The target was a STAS domain-containing protein from Rhodobacterales, and the sequence used may be a single domain of it.

Target sequence: MTEPLVLQPKLDLPAAAPLAEALRGRLDGDVVLDGSQVTQIGALCLQVLLSAATSLRSKGHAMSLTNLSDKVVEQLAQMGFSPETLAEGRG

Starting antibody Fv: VH: QVELVQSGAEVKKPGESLKISCKGSGYNFAGFAFGWVRQAPGKGLEWMGIILLATSFIRYSPSFQGQVTISADKSISTAYLQWSSLKASDTAMYYCATSRGYGANFKYWGQGTLVTVSS VL: DIALTQPASVSGSPGQSITISCTGTSSDIGGYNYVSWYQQHPGKAPKLMIYDVSDRPSGVSNRFSGSKSGNTASLTISGLQAEDEADYYCSSLANSGYTYVFGGGTKLTVL

Folding the sequences together gives this model.
């Protein structure tokens, strides 16, 4: 079982490149993302997560985005996503 | 709208196997975690473990690791709790619970499955 | 230790306010903002009353409020009513974000 990737608290513009790099090394299997510390998600990090979910799906793998607070879930909803649709690679 | 329906009550003898189920309806459960909670008669709530439907990732409470098996069939939005050999001390009410977004706030609870194990 | 400590019982009269404490560690209550409180009447499944430390689900009375300070979370019930008599459990995310713990439960008696 692959160990979860713990997401940084602020998934804002400066976090996008580190997030993309961390995900690049994990695309050959299922990915579990631990969102327990997340306080905000910006549009660029959202696109990075969506791109990773789409890539995983094309390879027959899955993504789980976990432990999000209701406030962060609401932020996703304002951008047109639920944790479910993001994890499936759909907008 | 989210609804969790658990399988019916069970009366078993020590040493028998058992698999109980929790079926979710009313939503797309791909992003959900299904948790199992035990409550022995007259006792408090004990978290047993969770399964993430999308990845089949499972985490057990240390107290239940190796004692039960958690599994799921995501095609029918169903989680399972399974014993290979029941003990009298397994007599309890078993709840499944879940939340959207894999949060720690279990808003949706099944009705419970009473398992009675006696000689 | 991942168990949360609650008083075994608390009592109050109708109209009073009461507070139920829930004490853990830096590995659970102190480390995450994912404290929940559940109400359980006899023979029924638990009902979520408070989540994310202080948030109320829709349909839960604003007489219920939650807070935390350090490693201790608190549930406060104001304007106590007979129907509030029940068992109350706190819970928290713990240890690496995939372990959940419950408190031992508190029996609230309304006198």
């Amino acid at each position: 079982m692959t160990e979860p990737l713990v997401l940084q608290p602020k998934l804002d513009l400066p976090a996008a490149a580190p997030l993309a790099e961390a995900l690049r090394g994990r695309l050959d299997g299922d990915v579990v993302l631990d969102g327990s510390q997340v306080t905000q998600i910006g549009a660029l990090c959202l696109q990075v997560l969506l791109s990773a979910a789409t890539s995983l799906r094309s390879k027959g793998h899955a993504m789980s985005l976990t432990n999000l607070s209701d406030k962060v879930v609401e932020q996703l909803a304002q951008m047109g996503f639920s944790p479910e649709t993001l994890a499936e690679g759909r907008g | 709208q989210v609804e969790l329906v658990q399988s019916g009550a069970e009366v078993k003898k020590p040493g028998e196997s058992l698999k109980i189920s929790c079926k979710g309806s009313g939503y797309n459960f791909a992003g959900f975690a299904f948790g199992w909670v035990r409550q022995a008669p007259g006792k408090g709530l004990e978290w047993m473990g969770i399964i993430l439907l999308a990845t089949s990732f499972i985490r057990y409470s240390p107290s239940f690791q190796g004692q039960v098996t958690i599994s799921a069939d995501k095609s029918i939005s169903t989680a399972y709790l399974q014993w290979s050999s029941l003990k009298a001390s397994d007599t309890a009410m078993y709840y499944c619970a879940t939340s959207r977004g894999y949060g720690a706030n279990f808003k949706y609870w099944g009705q419970g499955t009473l398992v009675t194990v006696s000689s | 230790d991942i168990a949360l400590t609650q008083p075994a019982s608390v009592s109050g009269s109708p109209g009073q306010s009461i507070t139920i404490s829930c004490t853990g560690t830096s590995s659970d209550i102190g480390g995450y903002n994912y404290v929940s409180w559940y109400q359980q009447h006899p023979g029924k499944a638990p009902k979520l009353m408070i989540y994310d430390v202080s948030d109320r689900p829709s349909g839960v009375s604003n007489r219920f409020s939650g807070s935390k300070s350090g490693n201790t979370a608190s549930l406060t019930i104001s304007g106590l009513q007979a129907e509030d008599e029940a068992d109350y459990y706190c819970s928290s995310l713990a240890n690496s974000g995939y372990t959940y713990v419950f408190g031992g439960g508190t029996k609230l008696t309304v006198l």

The site spanned the target's N-terminus, the strands around V32 and T66, and neighbouring loops and helices. Antibody residues are marked HC (heavy chain) or LC (light chain) and numbered sequentially along each chain; unmarked residues are the target's. All interfaces were computer models, and their effects on binding were predicted, not measured.

## Variant 1: LC G97D

LC G97, in CDR-L3, hydrogen-bonded through its backbone to target N67. As I saw it, aspartate here was a large predicted loss for binding. No reliable pose emerged, but the loop may need glycine's small size or flexibility to reach N67.

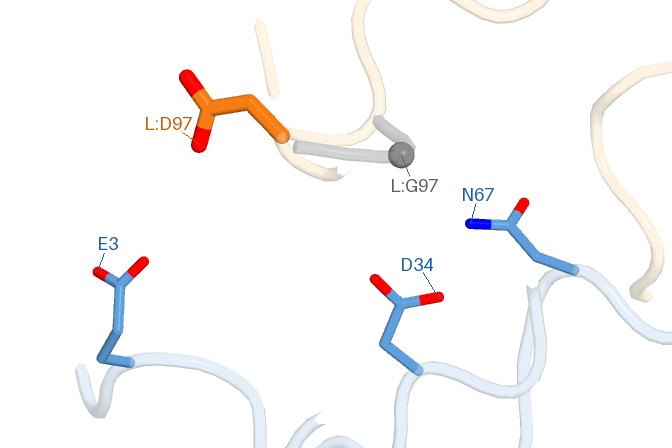
LC G97D overlaid on the earlier pose near target E3, D34 and N67, with the old side chain gray, the new one orange and the target blue. Dashes in these pictures mark polar contacts in a single prediction; the description keeps to bonds found in a majority of the models.

## Variant 2: HC N28E, L52N and S56V

HC N28 in CDR-H1 hydrogen-bonded to target E88. In CDR-H2, HC L52 lay against S64 and T66, while HC S56 had no steady partner. Once all three were replaced, the binder was predicted to grip far more loosely than the working design. The complex could not be placed with confidence. Repulsion from E88 or lost leucine packing were plausible causes, though neither was isolated.

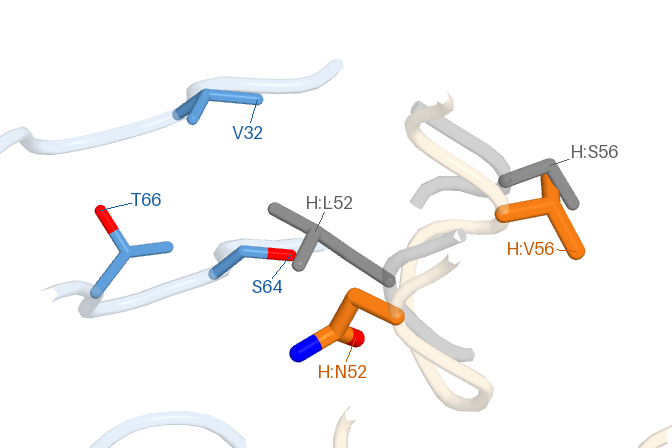
HC L52N and S56V overlaid on the earlier pose, with target V32, S64 and T66.

## Variant 3: LC S96D

LC S96, in CDR-L3, only grazed target D34. I flagged the substitution as a possible large loss of predicted affinity. Without a dependable pose, I could only infer that the new carboxylate repelled D34.

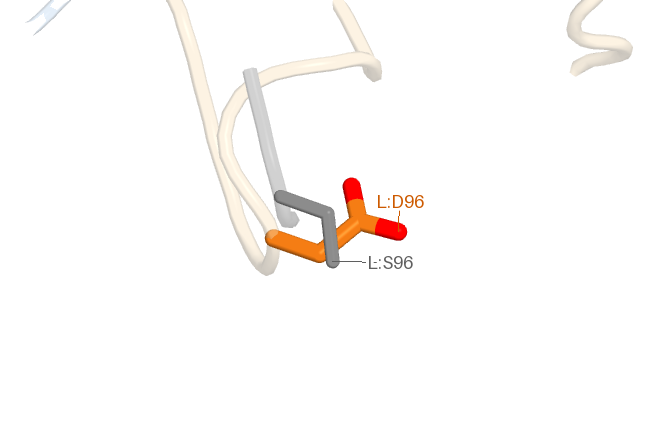
LC S96D, with no target residue near enough to draw.

## Variant 4: HC I58M

HC I58, in CDR-H2, brushed target M1. To my eye, methionine was a loss for predicted binding. Its pose was uncertain, and so marginal a contact did not explain the result.

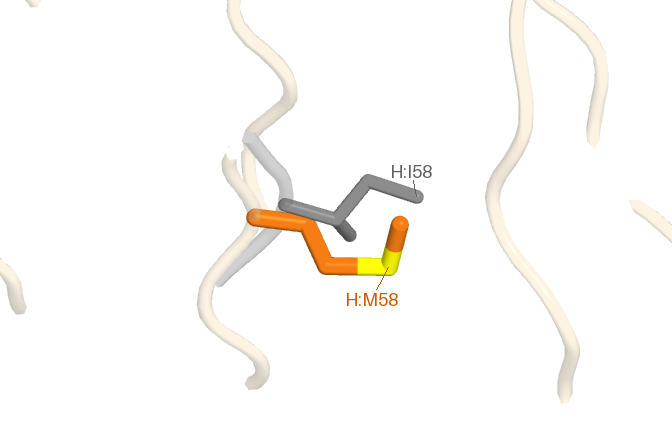
HC I58M, with no target residue within drawing range.

## Variant 5: HC T55H

HC T55, in CDR-H2, nestled among target D30, V32, A62, M63 and S64, and hydrogen-bonded to S64. With histidine in place, the expected grip was far looser than that of the working design, still the starting sequence. No convincing pose formed. The ring was probably too large for a niche that suited threonine's methyl and hydroxyl groups.

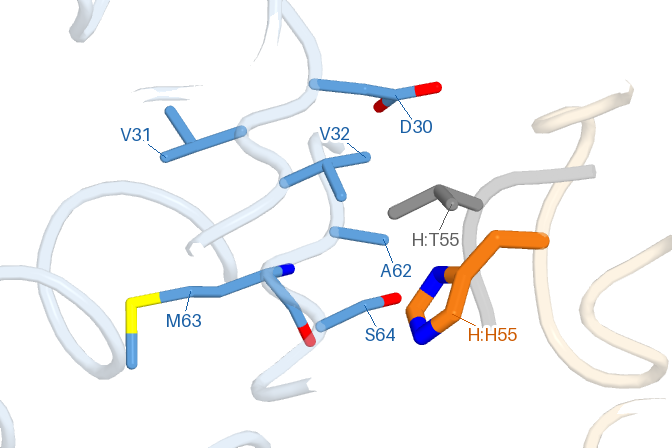
HC T55H among target D30, V32, A62, M63 and S64.

## Variant 6: LC Y34F

LC Y34, in CDR-L1, hydrogen-bonded to the backbone of target S36, N67 and S69, and rested on S36, L68 and S69. The substitution drew a flag for a possible large gain in predicted affinity, and the variant became the working design.

Phenylalanine gave up those hydrogen bonds and packed against S36, N67, L68 and S69. Burying a hydroxyl costs its interactions with water, and the tyrosine's bonds may not have repaid that cost.

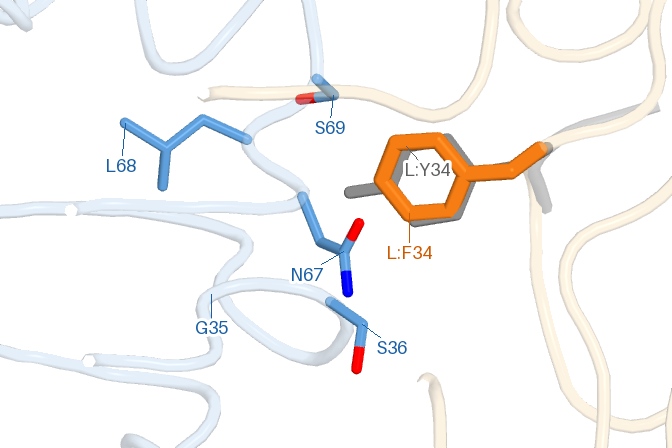
LC Y34F against target S36, N67, L68 and S69.

## Variant 7: HC G103R

HC G103, in CDR-H3, made only glancing contact with target N67 and L68. I read arginine as a large predicted gain for binding, and it was carried forward.

The new side chain formed a salt bridge with D70, while HC L52 lost its packing on S64 and T66. Since D70 lay near the acidic LC D52, a positive charge probably suited this patch especially well.

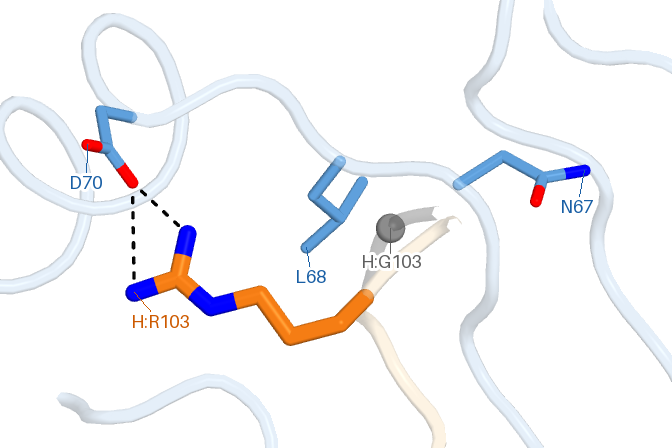
HC G103R with target N67, L68 and D70.

## Variant 8: HC F57E

HC F57, in CDR-H2, covered target M1, P4 and V32. Once it became glutamate, the modelled grip was far weaker than the working design's. No trustworthy pose remained, and a charged group was presumably a poor match for this nonpolar patch.

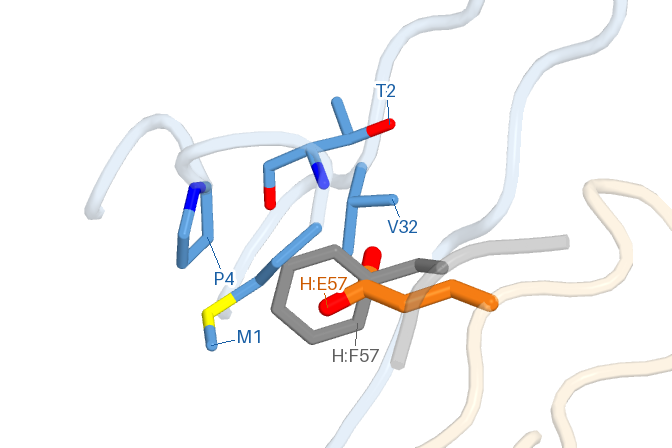
HC F57E beside target M1, T2, P4 and V32.

## Variant 9: HC F57M

Methionine next replaced the same ring over target M1, P4 and V32. My flag here was a possible large drop in computed affinity.

HC M57 kept P4 and V32 but lost M1. Elsewhere, HC T55 stopped packing against S64, and HC Y102 traded its packing and backbone bond with L68 for contact with T66. Hydrophobicity alone seemed insufficient; the rigid ring may have helped seat the heavy chain.

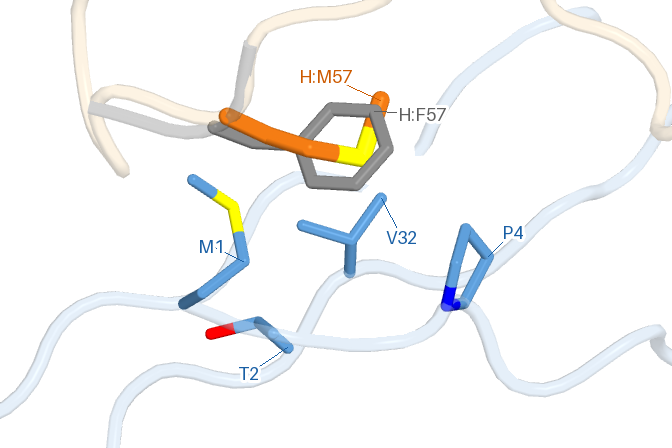
HC F57M beside target M1, T2, P4 and V32.

## Variant 10: HC R59G, HC G101A and LC G31R

HC R59 in CDR-H2 formed a salt bridge with target E3, HC G101 in CDR-H3 skimmed L65, T66 and N67, and the backbone of LC G31 in CDR-L1 hydrogen-bonded to Q37. As I saw it, the set was a predicted loss for binding.

The E3 bridge and Q37 bond disappeared, while alanine kept the same faint contacts. HC Y102 gained a backbone bond to L65, but LC Y51 lost its bond to D70 and LC Y98 its packing on D34. The lost polar contacts offered a likely explanation, without singling out one substitution.

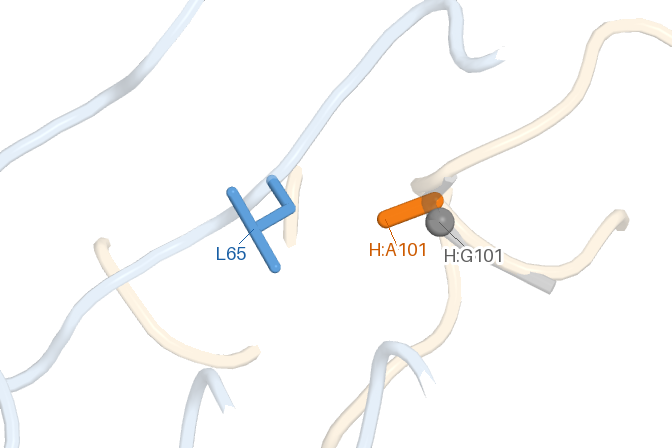
HC G101A next to target L65.

## Variant 11: HC L52I, F57Y and Y102F

HC L52 now only brushed target V32, S64 and T66, and HC F57 covered M1, P4 and V32. HC Y102, in CDR-H3, paired its backbone with those of N67 and L68 and leaned on L68, V73, P83 and E84. With these substitutions made, the binder was expected to hold far less tightly than the working design.

HC I52 stayed marginal, and HC Y57 lost M1. HC F102 kept N67, P83 and E84 but left L68 and V73 for L65, T66 and A87. These conservative changes apparently shifted the fit, though their separate effects were unknown.

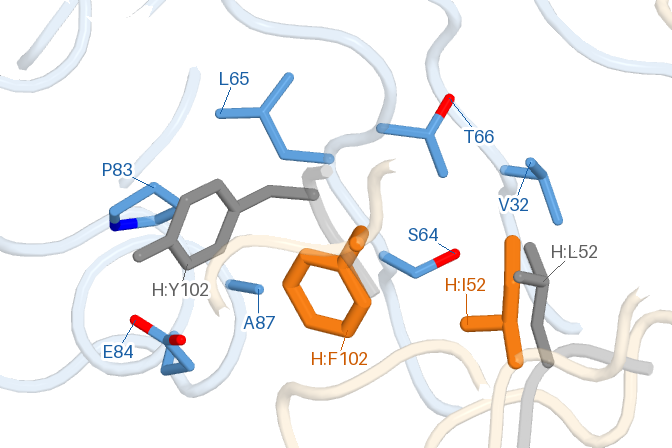
HC Y102F and L52I with target V32, S64, L65, T66, P83, E84 and A87.

## Variant 12: HC A33K, HC G101V and LC Y98Q

HC A33 in CDR-H1 had no stable target contact, HC G101 skimmed L65 through N67, and LC Y98 in CDR-L3 lay on P4, V32 and D34. I flagged a possible gain in predicted affinity, and all three entered the working design.

LC Q98 kept P4 and hydrogen-bonded to T66, while HC L52 gained packing against V32. HC V101 touched the target only lightly, and HC K33 had no steady partner. The new bond and packing may have helped, but no substitution could be credited alone.

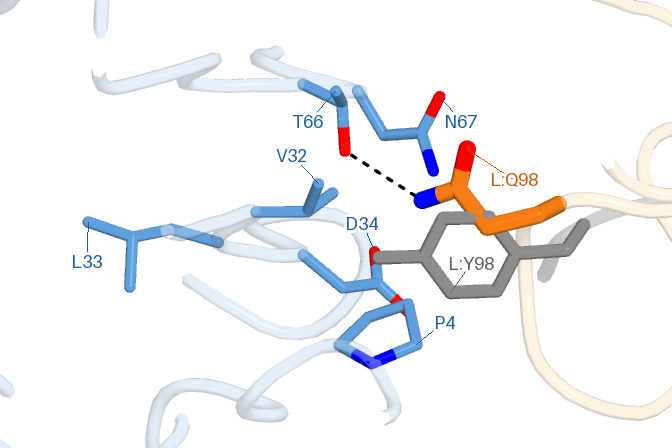
LC Y98Q with target P4, V32, D34, T66 and N67.

## Variant 13: LC Y32F

LC Y32, in CDR-L1, rested on target S36. To my eye, phenylalanine was a non-event for predicted binding, and the working design kept tyrosine. The ring still met S36, and HC V101 gained a backbone bond with N67. The hydroxyl appeared dispensable.

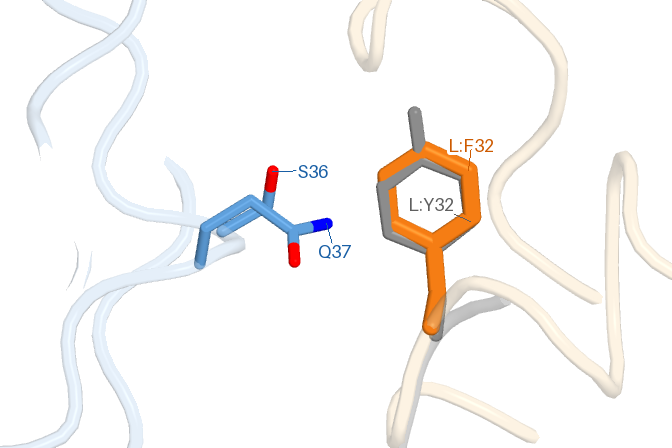
LC Y32F near target S36 and Q37.

## Variant 14: HC Y102R

HC Y102 still made backbone bonds with target N67 and L68 and packed against L68, V73, P83 and E84. Once arginine was in, the predicted grip was far looser than the working design's. The pose was unresolved. Despite the nearby E84, this mostly nonpolar surface probably preferred a ring to a flexible, charged chain.

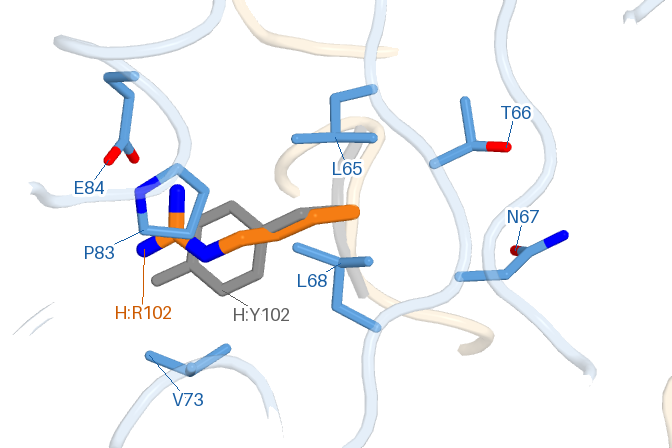
HC Y102R overlaid on the earlier pose, with target N67, L68, V73, P83 and E84.

## Variant 15: HC T55F, HC R100Y and LC G31L

HC T55 occupied its niche beside target S64, HC R100 in CDR-H3 formed a salt bridge with E84, and LC G31 bonded to Q37. The flag on this set was a possible large loss of modelled affinity. No reliable complex emerged. Crowding at HC 55 would fit the histidine result, but removing the salt bridge or the glycine could also have contributed.

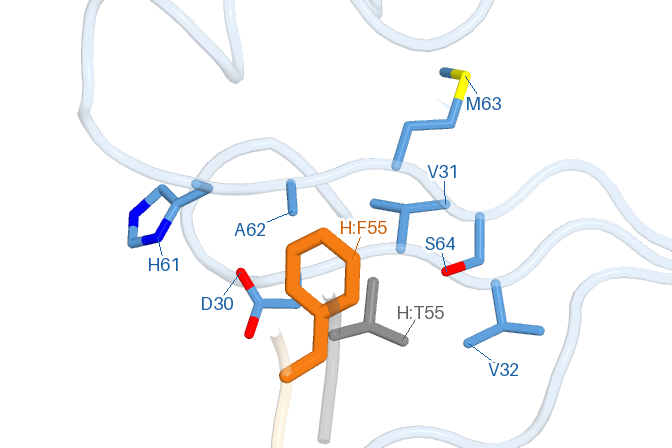
HC T55F overlaid on the earlier pose, with target D30, V32, A62, M63 and S64.

## Variant 16: LC D52W

LC D52, in CDR-L2, sat near the like-charged target D70. I read tryptophan as a large predicted loss for binding. The model gave no firm pose; the added bulk may have outweighed any relief from repulsion.

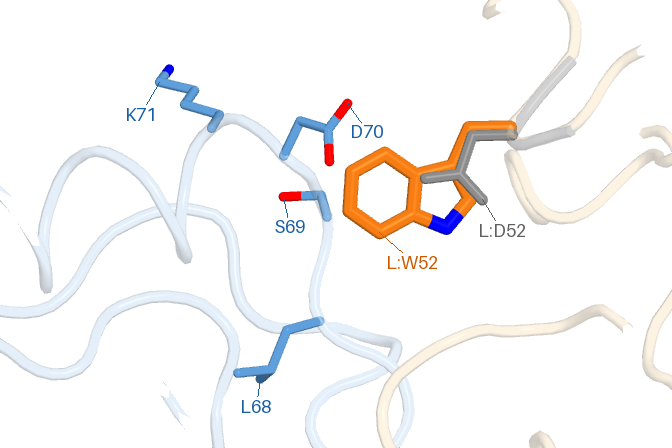
LC D52W overlaid on the earlier pose, with target L68, S69, D70 and K71.

## Final design and target preferences

Variant 12 was the best overall, with predicted binding far better than the start's. It carried LC Y34F and Y98Q together with HC A33K, G101V and G103R.

Final sequence: VH: QVELVQSGAEVKKPGESLKISCKGSGYNFAGFKFGWVRQAPGKGLEWMGIILLATSFIRYSPSFQGQVTISADKSISTAYLQWSSLKASDTAMYYCATSRVYRANFKYWGQGTLVTVSS VL: DIALTQPASVSGSPGQSITISCTGTSSDIGGYNFVSWYQQHPGKAPKLMIYDVSDRPSGVSNRFSGSKSGNTASLTISGLQAEDEADYYCSSLANSGQTYVFGGGTKLTVL

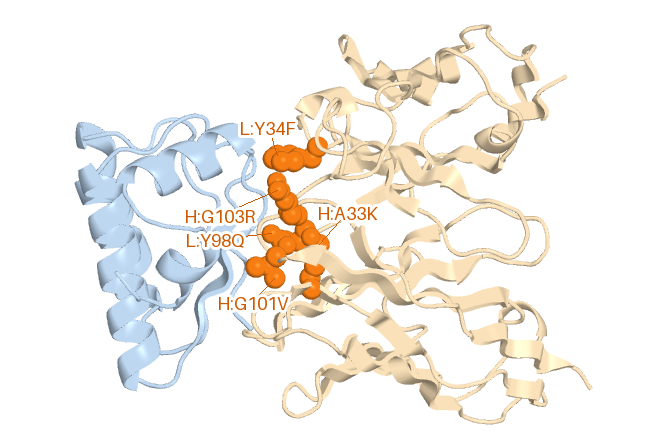
The final complex, with the target pale blue, the binder pale orange and side chains that differ from the start as orange spheres.

The predictions favored aromatic rings on three patches: phenylalanine at LC 34 against target S36 and N67 through S69, phenylalanine at HC 57 over M1, P4 and V32, and tyrosine at HC 102 on L68, V73 and P83. They also favored a compact threonine at HC 55, glycine at LC 97 beside N67, and arginine at HC 103 opposite D70. Salt bridges from HC R59 to E3 and HC R100 to E84, and the bond from LC Q98 to T66, added to the modelled interface, although those positions were changed only in combination.

The predictions disfavored bulky rings at HC 55 and LC 52, aspartate at LC 96 or 97, charged replacements for the rings at HC 57 and 102, and even nonpolar methionine at HC 57.